# Minibinder variants against an HTH HARE-type domain

The target is an HTH HARE-type domain-containing protein from Mycoplasmatota.

Target sequence: MDTIISVAKEFLSNRSEATFEEIFKQVQIRLMSKWEKELKGKYKNAEQILIYKRGELYKLLTIDGNFIPLGDNVWTLRSDLV

Starting binder sequence: ESPEERERRTRRRRKKMSPEQLFVLIIFAVGYYDLSSEALEKGEKPFESDGFSNELTVDFLEIVLEKARLYFPEEAREAQRLIRELRRLLRENA

Structure prediction before any mutation:
């Protein structure tokens, strides 16, 4: 049910905009246990998982097409999302 | 604001990546290579992020790693080498 994109969309639908760090914090809260299962044995500790997943979040915000960068690491949803 | 005006504004306001973000993406690229090459060596499908293909991810990383060369030339060049190798591996295992 929850994916990085779905959590980010939900978070931004309740706010007009947010910084990357605010979005990542919410994504981390919702998905960290899933990430630990996915990447079990691949990374030494949780910090390394989080560094990887920050890069993944940034990639997804950039390529998904539903997120608008506003500058200064701030993002919003496209205005036509339902 | 019309849909056309929104689209123009979005293109103009696309933010340049900060050096900090570019470095995080270098680390992501190395990790993505490690996870994907390990999966391919085992005959498994590499991890796909939220349904986006490995080729789309590689395309994205090629673009951002070129930008990263300005700030982190040694690290970006090494990551580029790994990502180009991953593209080759993906084609061989397609």
């Amino acid at each position: 049910m929850d994916t990085i994109i779905s959590v980010a969309k939900e978070f931004l639908s309740n706010r007009s905009e947010a910084t990357f760090e605010e979005i990542f914090k919410q994504v981390q809260i919702r998905l960290m246990s899933k990430w630990e299962k996915e990447l079990k044995g691949k990374y030494k500790n949780a910090e390394q998982i989080l560094i990887y997943k920050r890069g993944e979040l940034y990639k997804l915000l950039t390529i998904d097409g539903n997120f608008i960068p506003l500058g200064d690491n701030v993002w919003t949803l496209r205005s036509d999302l339902v | 604001e019309s849909p056309e005006e929104r689209e123009r504004r979005t293109r103009r306001r696309r933010k340049k990546m900060s050096p900090e973000q570019l470095f995080v993406l270098i680390i992501f690229a190395v990790g993505y290579y490690d996870l994907s090459s390990e999966a391919l060596e085992k005959g498994e499908k590499p991890f796909e992020s939220d349904g986006f293909s490995n080729e789309l991810t590689v395309d994205f990383l090629e673009i951002v790693l070129e930008k990263a060369r300005l700030y982190f030339p040694e690290e970006a060049r090494e990551a580029q080498r790994l990502i180009r190798e991953l593209r080759r591996l993906l084609r061989e295992n397609a």

All structures and outcomes here are computed rather than measured, with each effect judged by comparing predicted interfaces.

1. Changing the binder's F to Y at position 28, in helix 2, greatly improves predicted binding. F28 lies against target Y52, G55, E56 and K59, and Y28 keeps that packing while adding a hydrogen bond to K59. The hydroxyl probably suits a site that takes an aromatic ring but has a charged edge. This mutant becomes the running best.

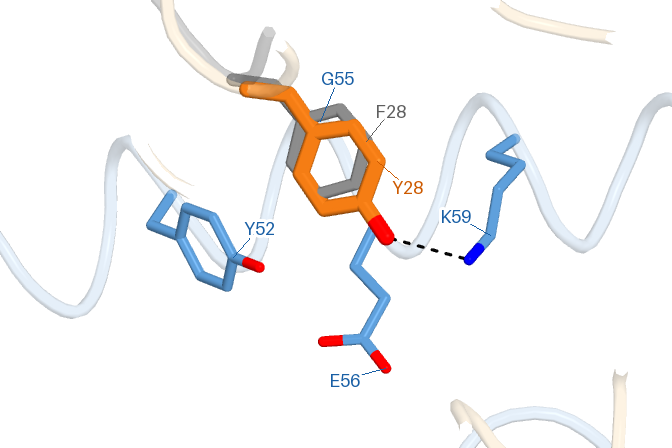
F to Y at position 28, with the old side chain in gray, the new one in orange, and target Y52, G55, E56 and K59 in blue. Here and below, any dashes link polar atoms that lie close in one sampled model; only those that persist from model to model count as bonds in the text.

2. This mutant combines L to V at position 25, S to N at position 49 and F to M at position 60, and it is a far poorer predicted binder. In the running best, L25 in helix 2 covers target G55 and Y58, loop residue S49 hydrogen-bonds to target E56 and K59, and F60 in helix 3 rests on target K59, T62 and I63. The mutant cannot be placed reliably on the target, so its contacts are unknown. Looser nonpolar packing is a possible cause, but no single edit can be blamed, and none is kept.

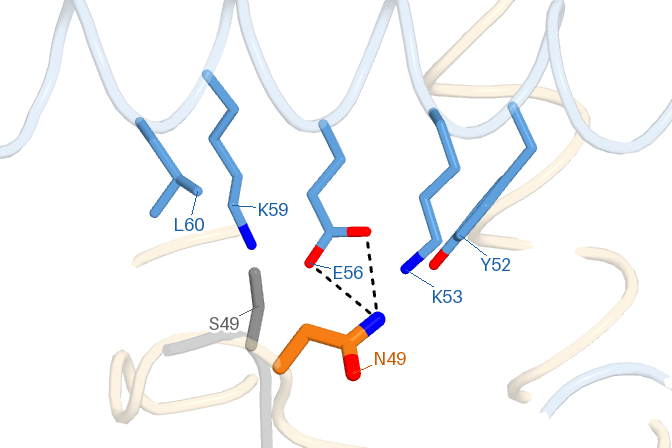
S to N at position 49, with target Y52, K53, E56, K59 and L60.

3. With D to T at position 50, in a binder loop, predicted binding is reduced. D50 hydrogen-bonds to the backbone of target I4 and I5, at the start of a helix, whereas T50 only brushes target E56 and L60. A carboxylate suits the free amide groups at a helix's first turn, which may outweigh the nearby negative charge of E56. A new contact between binder F47 and target L39 does not compensate, and D50 stays.

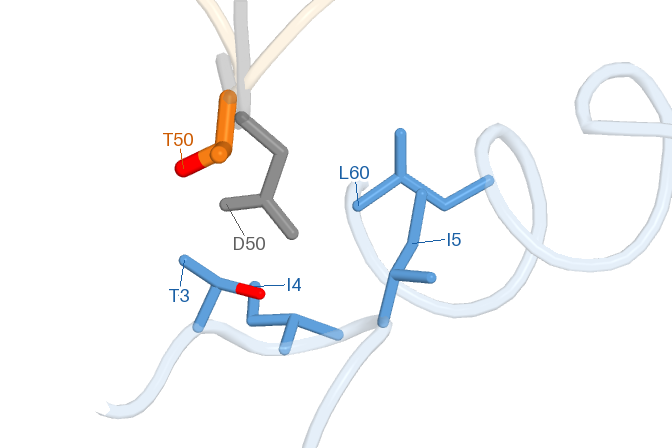
D to T at position 50, beside target T3, I4, I5 and L60.

4. The mutant with T to W at position 57, in helix 3, underperforms by a wide margin in silico. T57 both touches target K59 and hydrogen-bonds to it, while W57 yields no dependable model of the complex. Losing the hydroxyl and crowding the lysine with a large ring are both plausible causes. T57 is retained.

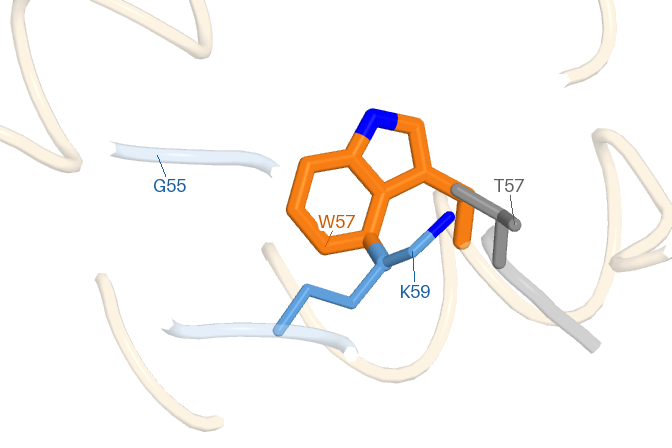
T to W at position 57, near target G55 and K59.

5. Editing I to F at position 27, in helix 2, gives a better predicted binder. I27 reaches only target I51, but F27 also meets target Y43, Q48 and Y52. The broader ring seems to fill a tyrosine-lined patch that isoleucine leaves mostly uncovered. The running best now carries F27 and Y28.

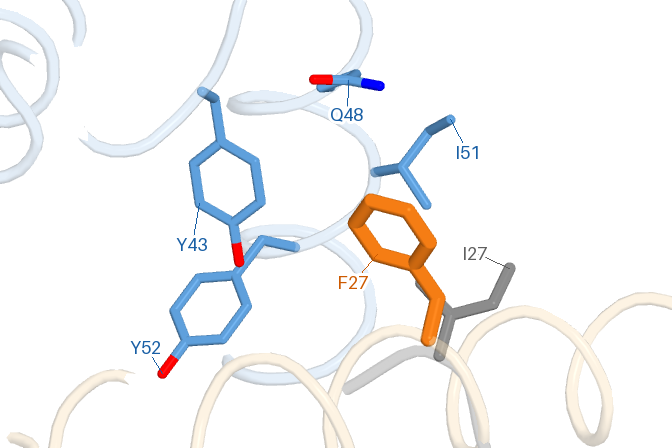
I to F at position 27, among target Y43, Q48, I51 and Y52.

6. Predicted binding is sharply reduced by Y to R at position 28. Y28 spans target Y52, G55, E56 and K59, and with arginine there the binder has no trustworthy placement. Arginine could in principle pair with E56, but it removes the ring and brings a positive charge toward K59. Alongside the first mutant, this suggests a preference for a neutral aromatic residue, and Y28 remains.

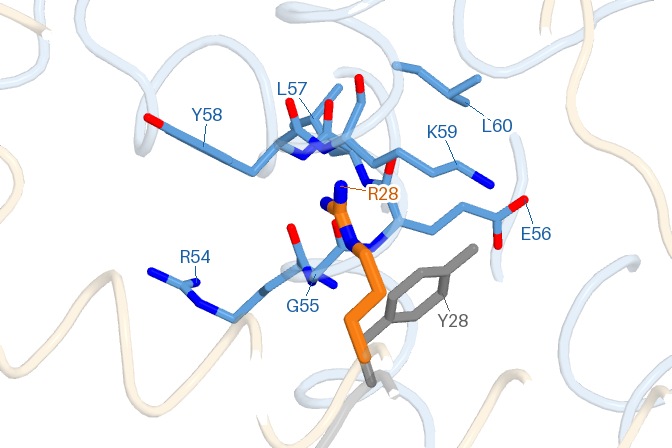
Y to R at position 28, laid onto the earlier design's pose, with target residues R54 through L60.

7. Together, Q to W at position 21, L to E at position 25 and F to H at position 47 make a much poorer predicted binder. Beforehand, Q21 and L25 in helix 2 both lean on target Y58, L25 also covers target G55, and loop residue F47 only grazes target E38 and E56. The mutant's pose is too uncertain to read. A charge at the nonpolar contact of position 25 could be costly, though its effect is not isolated. All three edits are dropped.

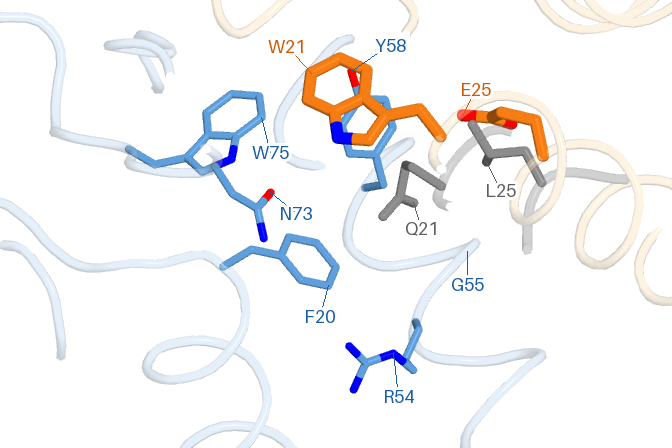
Q to W at position 21 and L to E at position 25, laid onto the earlier design's pose, with target residues including R54, G55 and Y58.

8. The next mutant has F to M at position 27, L to G at position 35 and S to T at position 49, and it strongly underperforms in silico. M27 keeps only target I51 from the patch that F27 covers. G35, in helix 2, gives up leucine's packing against target L39, K42 and Y52, and the salt bridge from binder E38 to target K42 also disappears. T49 still hydrogen-bonds to target E56 but no longer to K59. The lost packing along helix 2 is a likely contributor, and the running best stands.

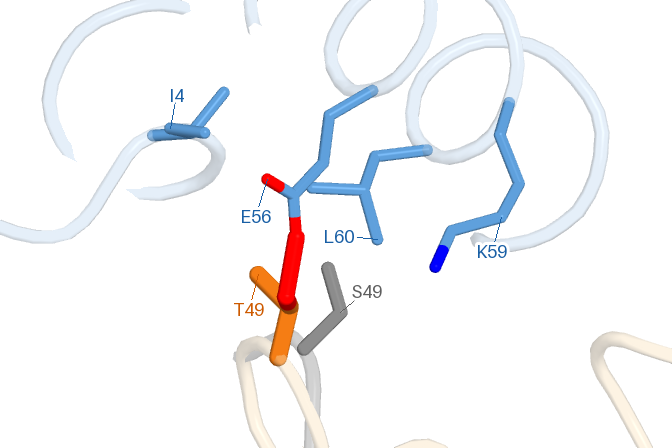
S to T at position 49, with target I4, E56, K59 and L60.

9. Combining R to K at position 14, Y to M at position 32 and F to E at position 60 greatly reduces predicted binding. In the running best, R14 in helix 1 lies on target P69 and L70, Y32 in helix 2 skims target Y52, and F60 covers target Y58, K59, T62 and I63. No reliable complex emerges for the mutant. Glutamate looks ill suited to replace such broad ring packing, but the other edits may share the blame. None carries forward.

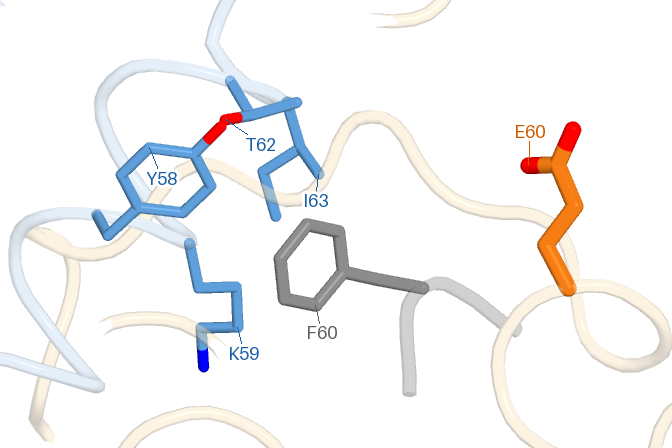
F to E at position 60, laid onto the earlier design's pose, with target Y58, K59, T62 and I63.

10. Predicted binding is essentially unchanged by F to H at position 52, in a binder loop. Both rings sit against target L60, I63 and D64. H52 adds a hydrogen bond to D64, while binder D50 loses its packing against target I4. These changes may offset each other, or the new bond may gain little over bonding to water. The edit is not adopted.

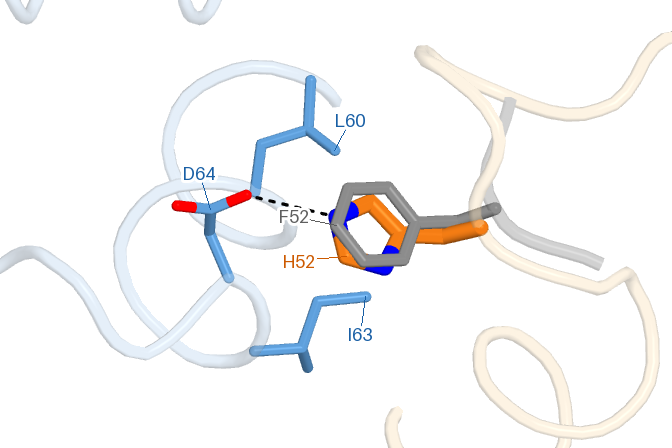
F to H at position 52, beside target L60, I63 and D64.

11. A mutant with R to V at position 14, M to V at position 17 and F to V at position 52 outperforms the running best in silico. V14 leaves target P69 and L70 and only brushes target Y58, which loop residue V17 contacts just as M17 does. V52 keeps target L60 but loses I63 and D64. In helix 1, binder R9 now hydrogen-bonds to the backbone of target I63 and touches G65, and binder T10 meets target T62. Meanwhile, binder S49 loses its bond to target K59, and binder D50 and L56 lose packing against target I4 and I63, respectively. Smaller side chains may let helix 1 settle more favorably, but the credit cannot be divided. All three edits enter the running best.

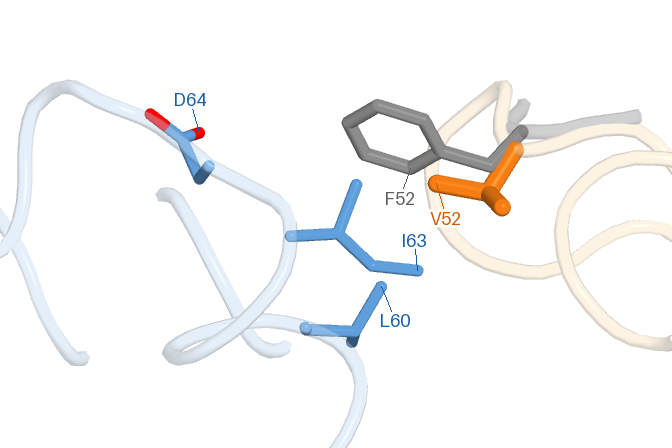
F to V at position 52, with target L60, I63 and D64.

12. Changing L to F at position 35 leaves predicted binding about level. F35 retains leucine's contacts with target L39, K42 and Y52 and adds target Y43. Leucine may already cover the useful part of this patch, since binder F27 also reaches Y43. L35 stays.

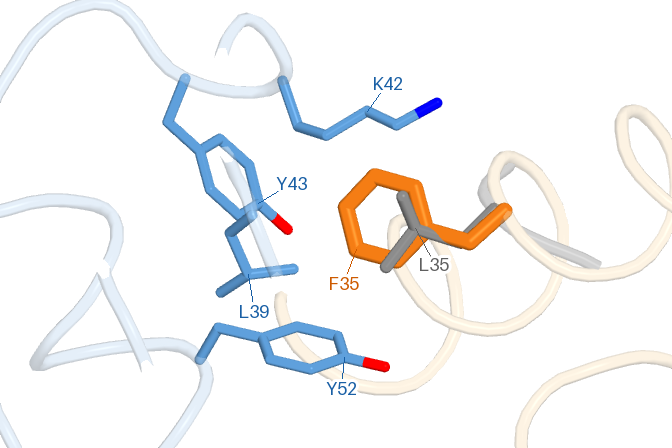
L to F at position 35, among target L39, K42, Y43 and Y52.

13. With G to Y at position 31, in helix 2, the mutant is a poorer predicted binder. G31 makes only glancing contact with target Y43 and Y52. Y31 packs against target Y52, as binder Y32 now does, but binder F27 loses target Y43 and binder V24 loses target R54. The added bulk probably nudges the helix out of its close fit, so G31 is kept.

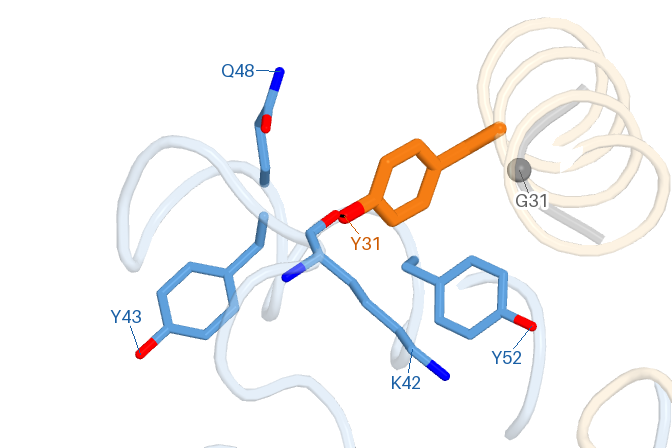
G to Y at position 31, near target K42, Y43, Q48 and Y52.

14. The mutant with S to D at position 49 roughly matches the running best in silico. S49 hydrogen-bonds to target E56, whereas D49 forms a salt bridge with target K59 and puts a negative charge beside E56. Attraction and repulsion plausibly cancel between these oppositely charged neighbors. S49 remains.

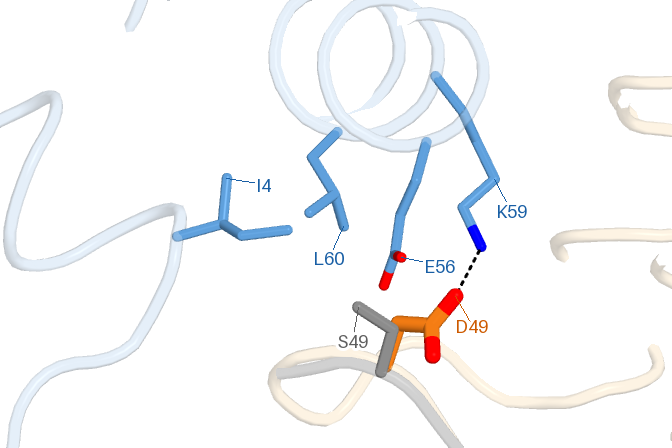
S to D at position 49, with target I4, E56, K59 and L60.

15. Editing F to Y at position 47 makes no clear difference to predicted binding. F47 rests on target E38, while Y47 only skims target K53 and E56. Binder S49 regains its bond to target K59, and binder T10 loses target T62. Position 47 appears peripheral, and the edit is not kept.

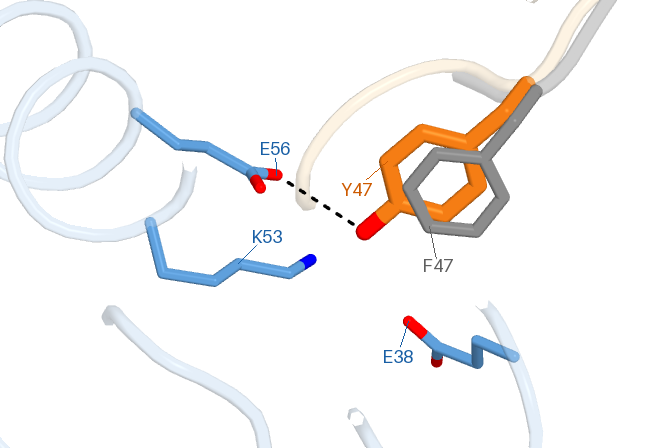
F to Y at position 47, near target E38, K53 and E56.

16. When K to G at position 16, F to N at position 27 and L to E at position 35 come together, predicted binding is reduced. Position 16, in helix 1, has no consistent target contact either way. N27 trades broad aromatic packing for a faint touch on target I51. E35 forms a salt bridge with target K42 but loses target L39 and Y52. The charge pair apparently cannot replace the lost nonpolar contact, though glycine might also loosen helix 1. The running best is retained.

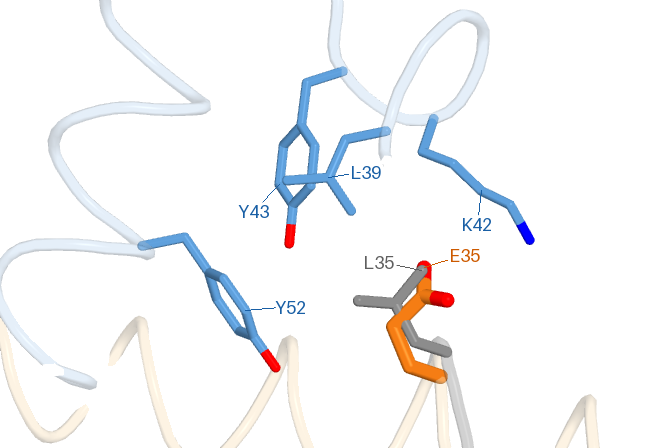
L to E at position 35, with target L39, K42, Y43 and Y52.

17. With F to Y at position 60, predicted binding is about the same. Y60 keeps target K59, T62 and I63 but loses Y58, while binder L56 regains target I63 and binder T10 loses target T62. The shared ring seems to be what matters, with no evident benefit from the hydroxyl. F60 stays.

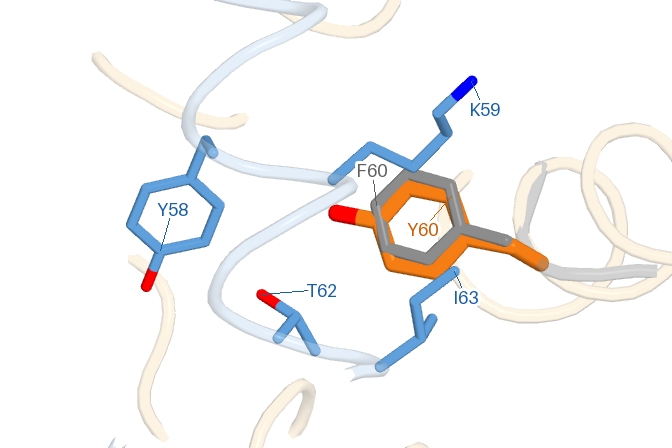
F to Y at position 60, beside target Y58, K59, T62 and I63.

The best design overall is mutant 11, a far better predicted binder than the start, with a confidently modelled interface. It differs from the start at V14, V17, F27, Y28 and V52.

Final binder sequence: ESPEERERRTRRRVKKVSPEQLFVLIFYAVGYYDLSSEALEKGEKPFESDGVSNELTVDFLEIVLEKARLYFPEEAREAQRLIRELRRLLRENA

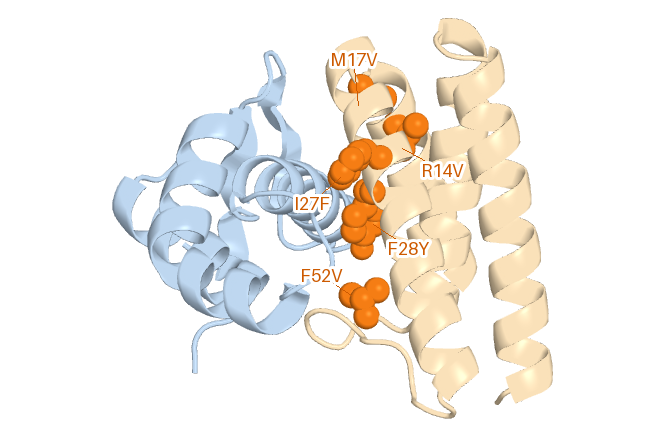
The whole final complex, with the target in pale blue, the binder in pale orange and the side chains that differ from the start as orange spheres.

The predictions favor a binder whose helix 2 presents aromatic rings to the target. F27 covers target Y43, Q48, I51 and Y52, and Y28 combines packing with a hydrogen bond to target K59. Position 31 does better as glycine than as tyrosine. Leucine and phenylalanine serve equally at position 35, as do phenylalanine and tyrosine at position 60. L25 looks worth keeping against target G55 and Y58, although its replacements come only alongside other edits.

Among polar contacts, the predictions favor binder D50 at the backbone of target I4 and I5, and the small, hydrogen-bonding T57 beside target K59. The binder's loop is more tolerant elsewhere, accepting Y47, D49 or H52, and valines at positions 14, 17 and 52 help as a set. Single edits argue against arginine at position 28, large rings at 31 or 57, and threonine at 50. Combined edits suggest, less firmly, avoiding glutamate at 25, 35 or 60 and any loss of nonpolar bulk at 27 and 35.